User: The target is pyridoxamine 5-phosphate oxidase from Bacteroidales.

Target sequence: MEKALAFLKEHTTVALATVENDSPKIRVFQIMKQEGTVFYFATNPKKEIYSQLQQNRHVEFLVMDGNISVRVAGEASLQVADDVAQEIYRNNPVLHRFHNTYRTIAYFSIVAEKIDYYDLGTSPITFESYSLI

Starting binder: RIEVDVDNVILVIGEDPDNPDYYLARLYVRHDGEEHEIARFRIRKSPDLTYEDLFRRLLFALNFHDGFDDDDYDDDEISMGRRLAEGIERAQ

The predicted pose of the binder on its target:
């Protein structure tokens, strides 16, 4: 699991999937903070993903670089502690392009339930799956 | 070569030293007296490059960090992309 977590610290732009009325929805996100197996994100409260997460908290995200990919499955929460929200705003300059305050951003976290690590560059091929629940 | 400032966002477009057939566009955010690159993309040198193409690239580059979706534009996002694209036209 440490290889997967280290990879996610180095590759923070992920494809993130949500559910809307039994249909998958996917888009790109940047991981704003990683705390062990809890991953934090920021979005605009007007985005469709906000209501999707309100209605169905089950999510996955995936990132690949070269021969390595990591997939995280878990549950989203729209309740992010105020001090964490302020830290994310302070530490991620990109958020300042549209927001003069951390209070106008919709934050969410994903608590990982399963992490899969693939490395196609090893012989034999590496696959490690970690169930956290 | 070309620099356009809109609010705290800075767009710099110039030659790509590694890819002579391309311009390199970089977006920065000014924060705490520092400039932080938030996105970059290459633009093939071409007579096909239009204002609309540039606007769409800027809109994507500004928004991929927090969930890009074609139907889901905020007025501020649209305004920023438009103002940056218009700034490039004026600089030419």
């Amino acid at each position: 699991m440490e290889k997967a977590l280290a990879f996610l610290k180095e590759h923070t732009t992920v494809a993130l999937a949500t559910v809307e009325n039994d249909s998958p929805k996917i888009r790109v996100f940047q991981i704003m903070k990683q705390e062990g197996t809890v991953f934090y994100f920021a979005t605009n409260p007007k985005k469709e993903i906000y209501s999707q997460l309100q209605q169905n908290r089950h999510v996955e995200f995936l990132v690949m670089d070269g021969n390595i990919s990591v997939r995280v499955a878990g549950e989203a929460s729209l309740q992010v502690a105020d001090d964490v929200a302020q830290e994310i705003y302070r530490n991620n300059p990109v958020l300042h392009r549209f927001h003069n305050t951390y209070r106008t951003i919709a934050y969410f976290s994903i608590v990982a339930e399963k992490i899969d690590y693939y490395d196609l560059g090893t012989s034999p091929i590496t696959f490690e799956s970690y169930s956290l629940i | 070569r070309i620099e356009v400032d809109v609010d705290n966002v800075i767009l710099v477009i110039g030659e790509d030293p590694d890819n002579p057939d391309y311009y390199l566009a970089r977006l920065y955010v000014r924060h705490d007296g520092e400039e932080h690159e938030i996105a970059r993309f290459r633009i093939r040198k071409s007579p096909d490059l239009t204002y609309e193409d540039l606007f769409r690239r800027l809109l994507f580059a500004l928004n991929f960090h927090d969930g890009f979706d074609d139907d889901d534009y905020d007025d501020d996002e649209i305004s920023m992309g438009r103002r940056l694209a218009e700034g490039i036209e004026r600089a030419q």

Model: All structures and binding outcomes here come from computation, and none has been measured.

User: The first candidate mutates the binder with F64S and D74E. What happens?

Model: Phe64, in the first helix, rests against target Thr13 and Val28, while loop residue Asp74 hydrogen-bonds to target Asn44. Computed binding goes down sharply, and no reliable complex emerges. Losing the ring may uncover a nonpolar patch, though either mutation could be responsible.

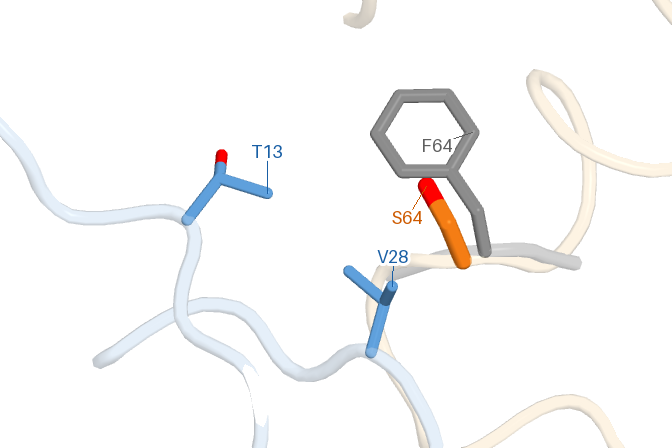
F64S beside target Thr13 and Val28, with the old side chain gray, the new one orange and target residues blue. Dashes in these pictures mark polar contacts in a single prediction; the description keeps to bonds found in a majority of the models.

User: What about N8Q, L62Y, F68M and E77G?

Model: Asn8 hydrogen-bonds to the backbone of target His96, and Leu62's backbone to target Arg97. Phe68 grazes target Arg27 and Val28, and Glu77 forms a salt bridge with target Lys47 and touches Phe98. This candidate scores far below the start, and its placement is uncertain. Glycine removes the salt bridge and may loosen the second helix, but the cause isn't isolated.

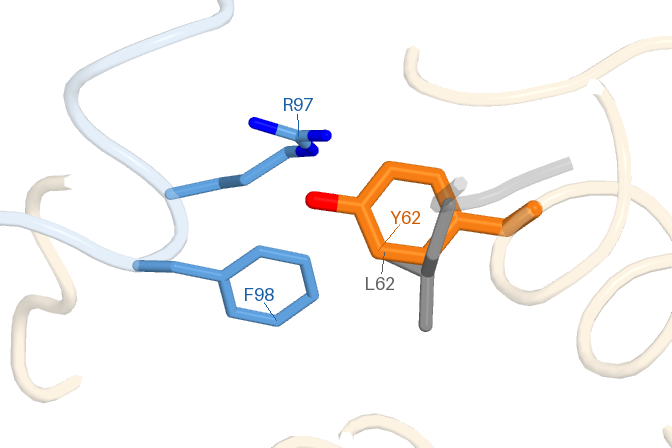
L62Y, overlaid on the earlier pose, with target Arg97 and Phe98.

User: And I38V with F64R?

Model: Ile38, on the fourth strand, touches target Val94, and Phe64 covers target Thr13 and Val28. The pair is expected to reduce affinity. Val38 keeps its contact, but Arg64 only skims the ring's former partners, so a charged side chain probably suits that patch poorly.

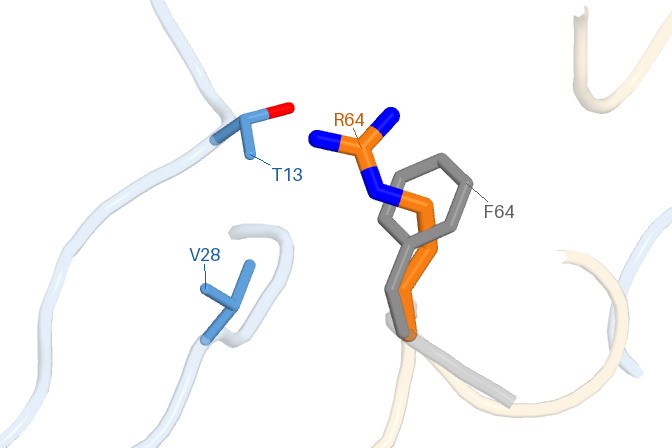
F64R with target Thr13 and Val28.

User: How do D72N and D74E fare?

Model: Loop residue Asp72 touches and hydrogen-bonds with target Lys47 and Glu48, despite sharing the latter's charge. Asp74 bonds to target Asn44. Computed binding is essentially unchanged. Asn72 gives up its bonds, Glu74 lies against target Lys46, and binder Gly67 gains a backbone bond to target Lys47. Relief of repulsion may offset the losses.

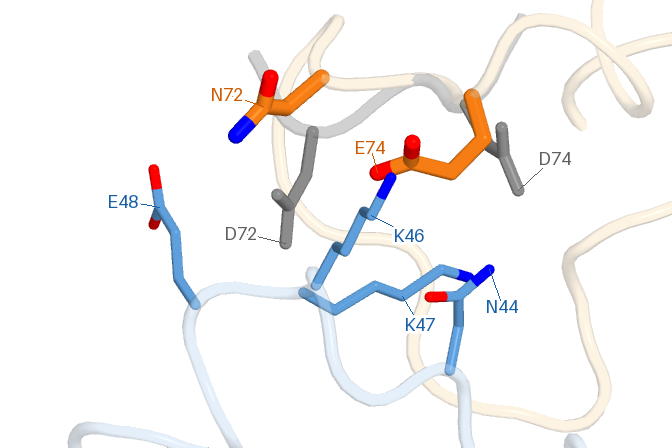
D72N and D74E with target Asn44, Lys46, Lys47 and Glu48.

User: What do D69S and E77F do?

Model: Loop residue Asp69 sits near the like-charged target Glu48, and Glu77 pairs with target Lys47. This candidate scores below the start. Ser69 makes no lasting contact, while Phe77 meets target Asn44, Lys47 and Phe98. Binder Asp66 takes up a salt bridge to that lysine, but Asp72 and Asp74 lose hydrogen bonds, suggesting the loop is disturbed.

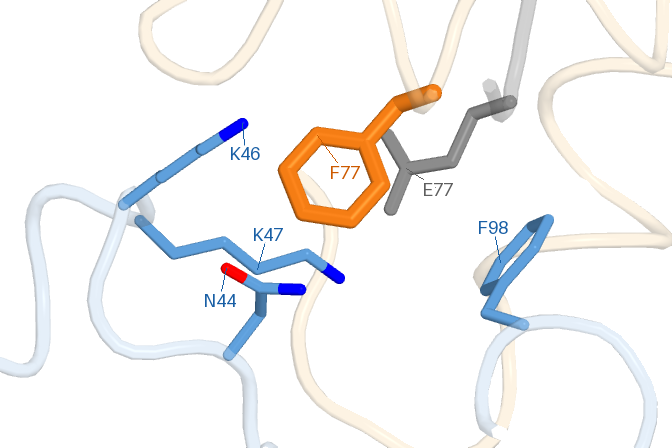
E77F with target Asn44, Lys46, Lys47 and Phe98.

User: How about V9D and M80I?

Model: Val9, on the second strand, lies against target Arg97, and Met80, in the second helix, against target Phe98. Together the mutations are predicted to diminish binding greatly, leaving no dependable pose. Aspartate might seem a match for arginine, but it favors strands poorly and may be costly to bury.

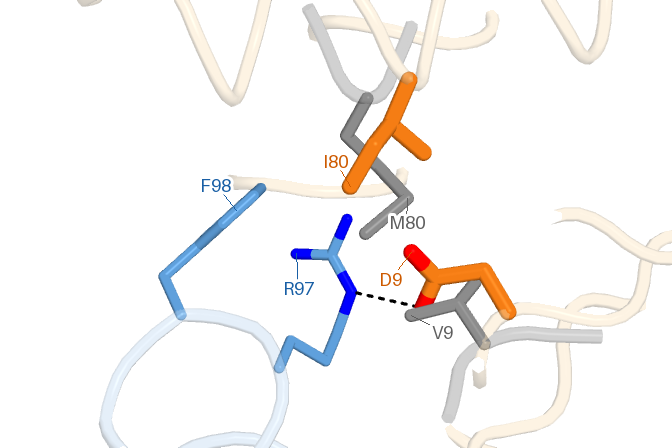
V9D and M80I with target Arg97 and Phe98.

User: And D74A with D76N?

Model: Asp74 bonds to target Asn44, and Asp76, in the second helix, brushes target Phe98. Computed binding goes far down, without a trustworthy complex. Alanine may be too small to replace the lost bond with useful packing, and removing negative charge near the target's lysines could also matter.

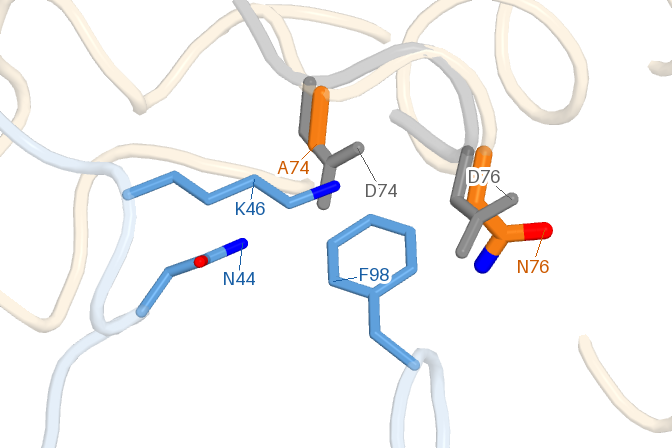
D74A and D76N, overlaid on the earlier pose, with target Asn44, Lys46 and Phe98.

User: What happens with H65F, D66F, F68A and D71N?

Model: All are in the loop between the helices. His65 shares a backbone hydrogen bond with target Gln30 and touches Val94. Asp66 contacts target Thr43 and forms a salt bridge with Arg97. Phe68 grazes target Arg27 and Val28, and Asp71 grazes target Glu48.

The set is predicted to boost binding and becomes the best design so far. Phe65 keeps the backbone bond and reaches target Thr13, which binder Phe64 releases. Phe66 settles among target Met32, Ala42, Val94, Leu95 and Arg97, while Ala68 and Asn71 make no lasting contact. Filling that largely nonpolar pocket plausibly outweighs the salt bridge, though no mutation is tested alone.

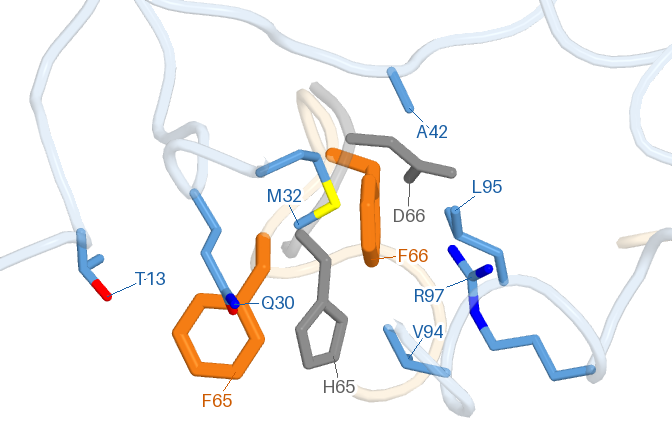
H65F and D66F with target Thr13, Gln30, Met32, Ala42, Val94, Leu95 and Arg97.

User: Building on that, what about D74V and D76E?

Model: Asp74 now lies against target Lys46, and Asp76 brushes target Phe98. This candidate scores above the best design so far and replaces it. Val74 touches target Lys46 and Lys47, perhaps using their hydrocarbon stems, and the longer Glu76 reaches target Asn44 with a hydrogen bond. Either could help.

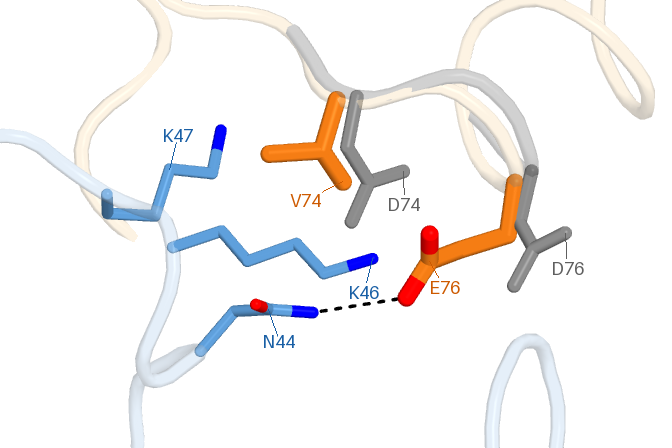
D74V and D76E with target Asn44, Lys46 and Lys47.

User: Next, F64S with V74E?

Model: Phe64 now only skims target Val28, and Val74 touches both target lysines. A large reduction in affinity is expected. Ser64 has no stable contact, Glu74 keeps only target Lys46, and binder Phe66 loses target Met32 and Val94. Phe64 may help position the loop despite its slight direct contact.

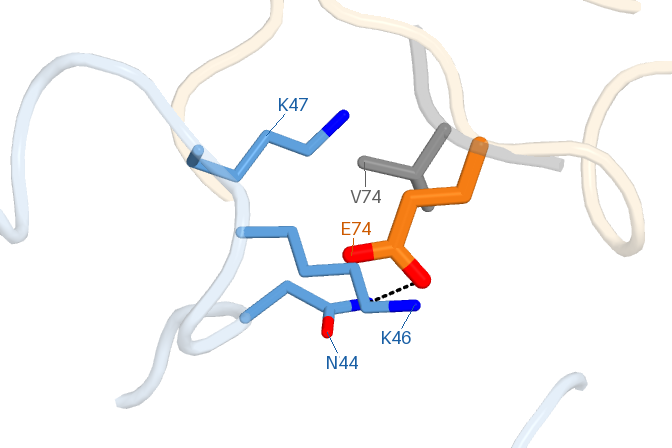
V74E with target Asn44, Lys46 and Lys47.

User: What of A39N and M80I?

Model: Ala39, on the fourth strand, has no regular target partner, and Met80 touches target Phe98. Computed binding goes up, making this the best design so far. Asn39 stays clear of the target and Ile80 still meets the same ring, so the contacts don't explain the gain. Isoleucine's acceptance here points to V9D as the likelier earlier problem, though the background differs.

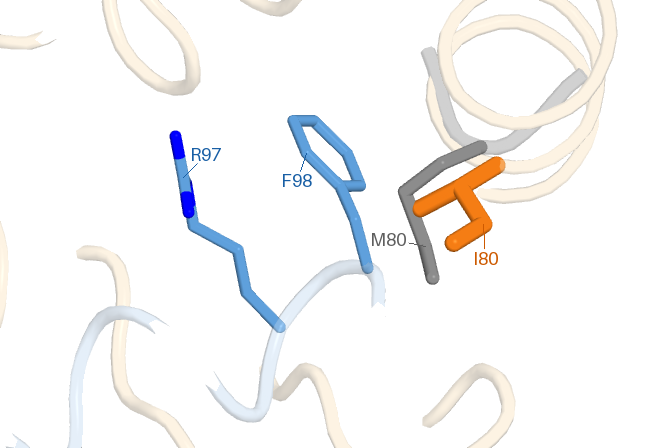
M80I with target Arg97 and Phe98.

User: And R40E with V74E?

Model: Arg40, on that same strand, makes no sustained target contact, while Val74 now nestles against target Asn44, Lys46 and Lys47. The pair is predicted to diminish binding. Glu40 also lacks a partner, and Glu74 and binder Asp72 both lose packing against target Lys47. Compact valine seems to fit better, though the charge reversal at position 40 may contribute.

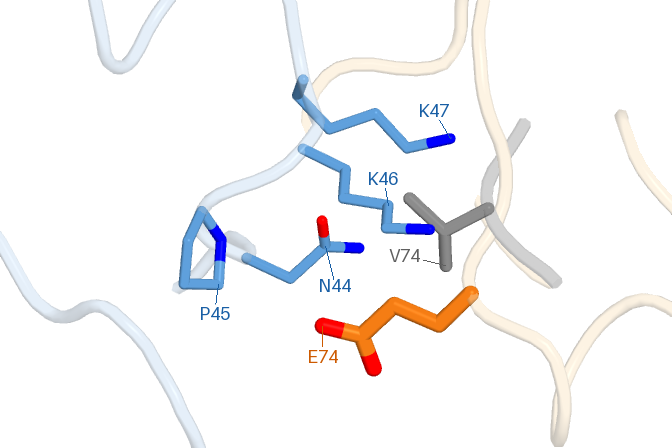
V74E with target Asn44, Pro45, Lys46 and Lys47.

User: How do F64S and V74E behave on this background?

Model: Phe64 still skims target Val28, and Val74 sits by target Asn44 and the lysines. The candidate scores far below the best design so far. Ser64 hydrogen-bonds to target Gln30, but Glu74 makes only glancing contact, and binder Asn8 and Val29 lose target His96. The binder appears to shift at a cost the new bonds don't repay.

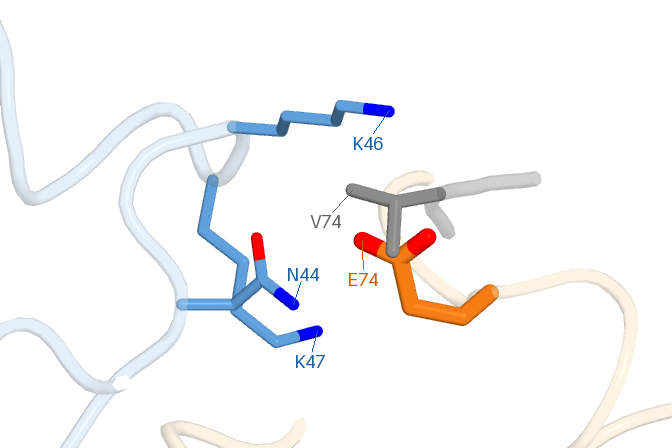
V74E with target Asn44, Lys46 and Lys47.

User: What about I38Y, N63H, E76D and I80L?

Model: Ile38 rests against target Val94 and Arg97. Helix residues Asn63 and Ile80 touch target Phe98, which Glu76 now just brushes. Computed binding goes down steeply, and no convincing pose is found. Tyrosine may crowd the target's helix, or the other mutations may spoil the fit around its Phe98.

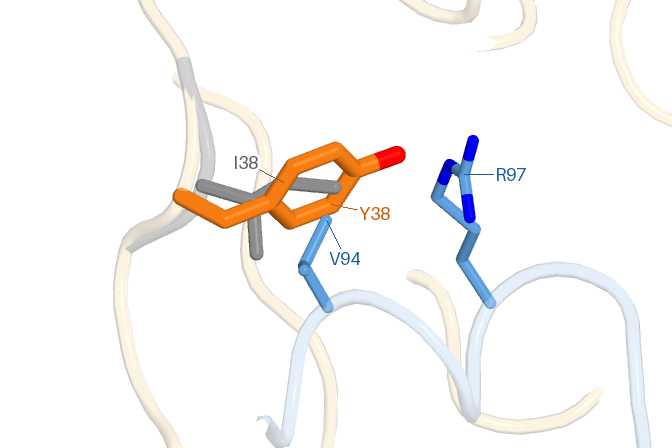
I38Y, overlaid on the earlier pose, with target Val94 and Arg97.

User: And N8G, F64S, Y73F and V74T?

Model: Asn8 hydrogen-bonds to target His96 and Asn100, and Phe64 skims target Val28. Tyr73 grazes target Lys47, beside Val74's contacts with target Asn44, Lys46 and Lys47. These are expected to reduce affinity greatly. Phe73 changes little and Ser64 gains a backbone bond to target Gln30, but Gly8 loses its bonds and Thr74 only brushes target Asn44. Several anchors probably weaken together.

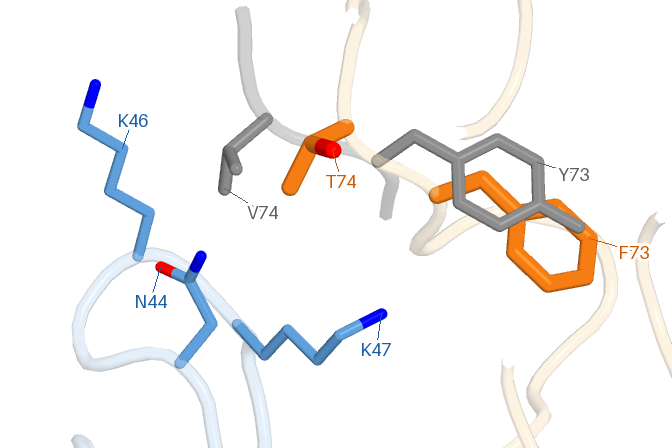
Y73F and V74T with target Asn44, Lys46 and Lys47.

User: What do D53R and V74E do?

Model: Asp53, in the first helix, has no lasting target contact, and Val74 lies against target Asn44, Lys46 and Lys47. Predicted binding is greatly diminished, with no credible placement. Losing valine's packing may contribute, but the drop exceeds that with R40E, so Arg53 may do its own harm.

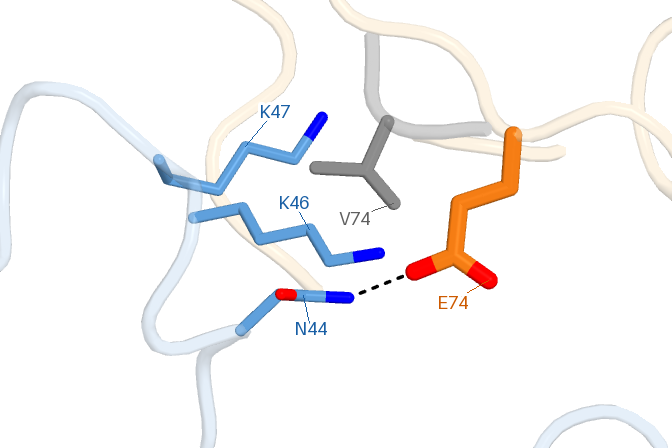
V74E with target Asn44, Lys46 and Lys47.

User: Which design is best overall?

Model: The one carrying A39N, H65F, D66F, F68A, D71N, D74V, D76E and M80I. Its predicted binding is far above the start's, and its interface is modelled with confidence.

Final binder: RIEVDVDNVILVIGEDPDNPDYYLARLYVRHDGEEHEINRFRIRKSPDLTYEDLFRRLLFALNFFFGADDNDYVDEEISIGRRLAEGIERAQ

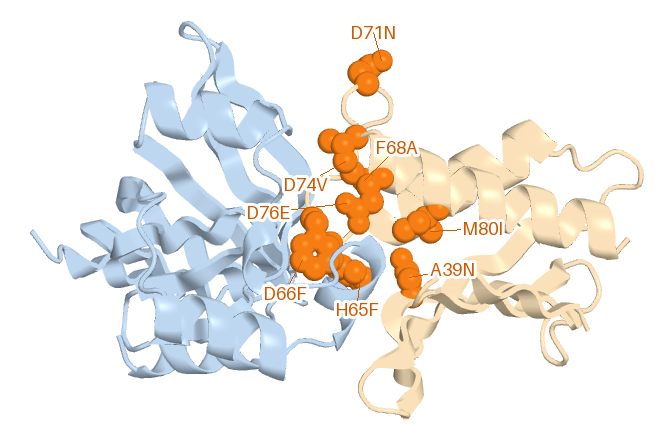
The final complex, target pale blue and binder pale orange, with side chains that differ from the start as orange spheres.

User: So what does this target want from a binder?

Model: The predictions favor nonpolar cover for the target's helix from Pro93 to Phe98, supplied by binder Val9, Val29, Ile38, Leu62 and Ile80. They also favor aromatic rings at binder positions 65 and 66, the latter reaching target Met32, Val94 and Leu95. Binder Phe65 and Gly67 bond through their backbones to target Gln30 and Val28, and binder Asn8 offers a polar anchor to target His96 and Asn100.

Around target Lys46 and Lys47, the favored mix is a compact nonpolar residue at binder position 74 and an acid at 77. Since mutations always come in groups, the cautions are inferences: avoid serine or arginine at 64, aspartate at 9, a bulky ring at 38, and trading Val74 for glutamate merely because lysines are near.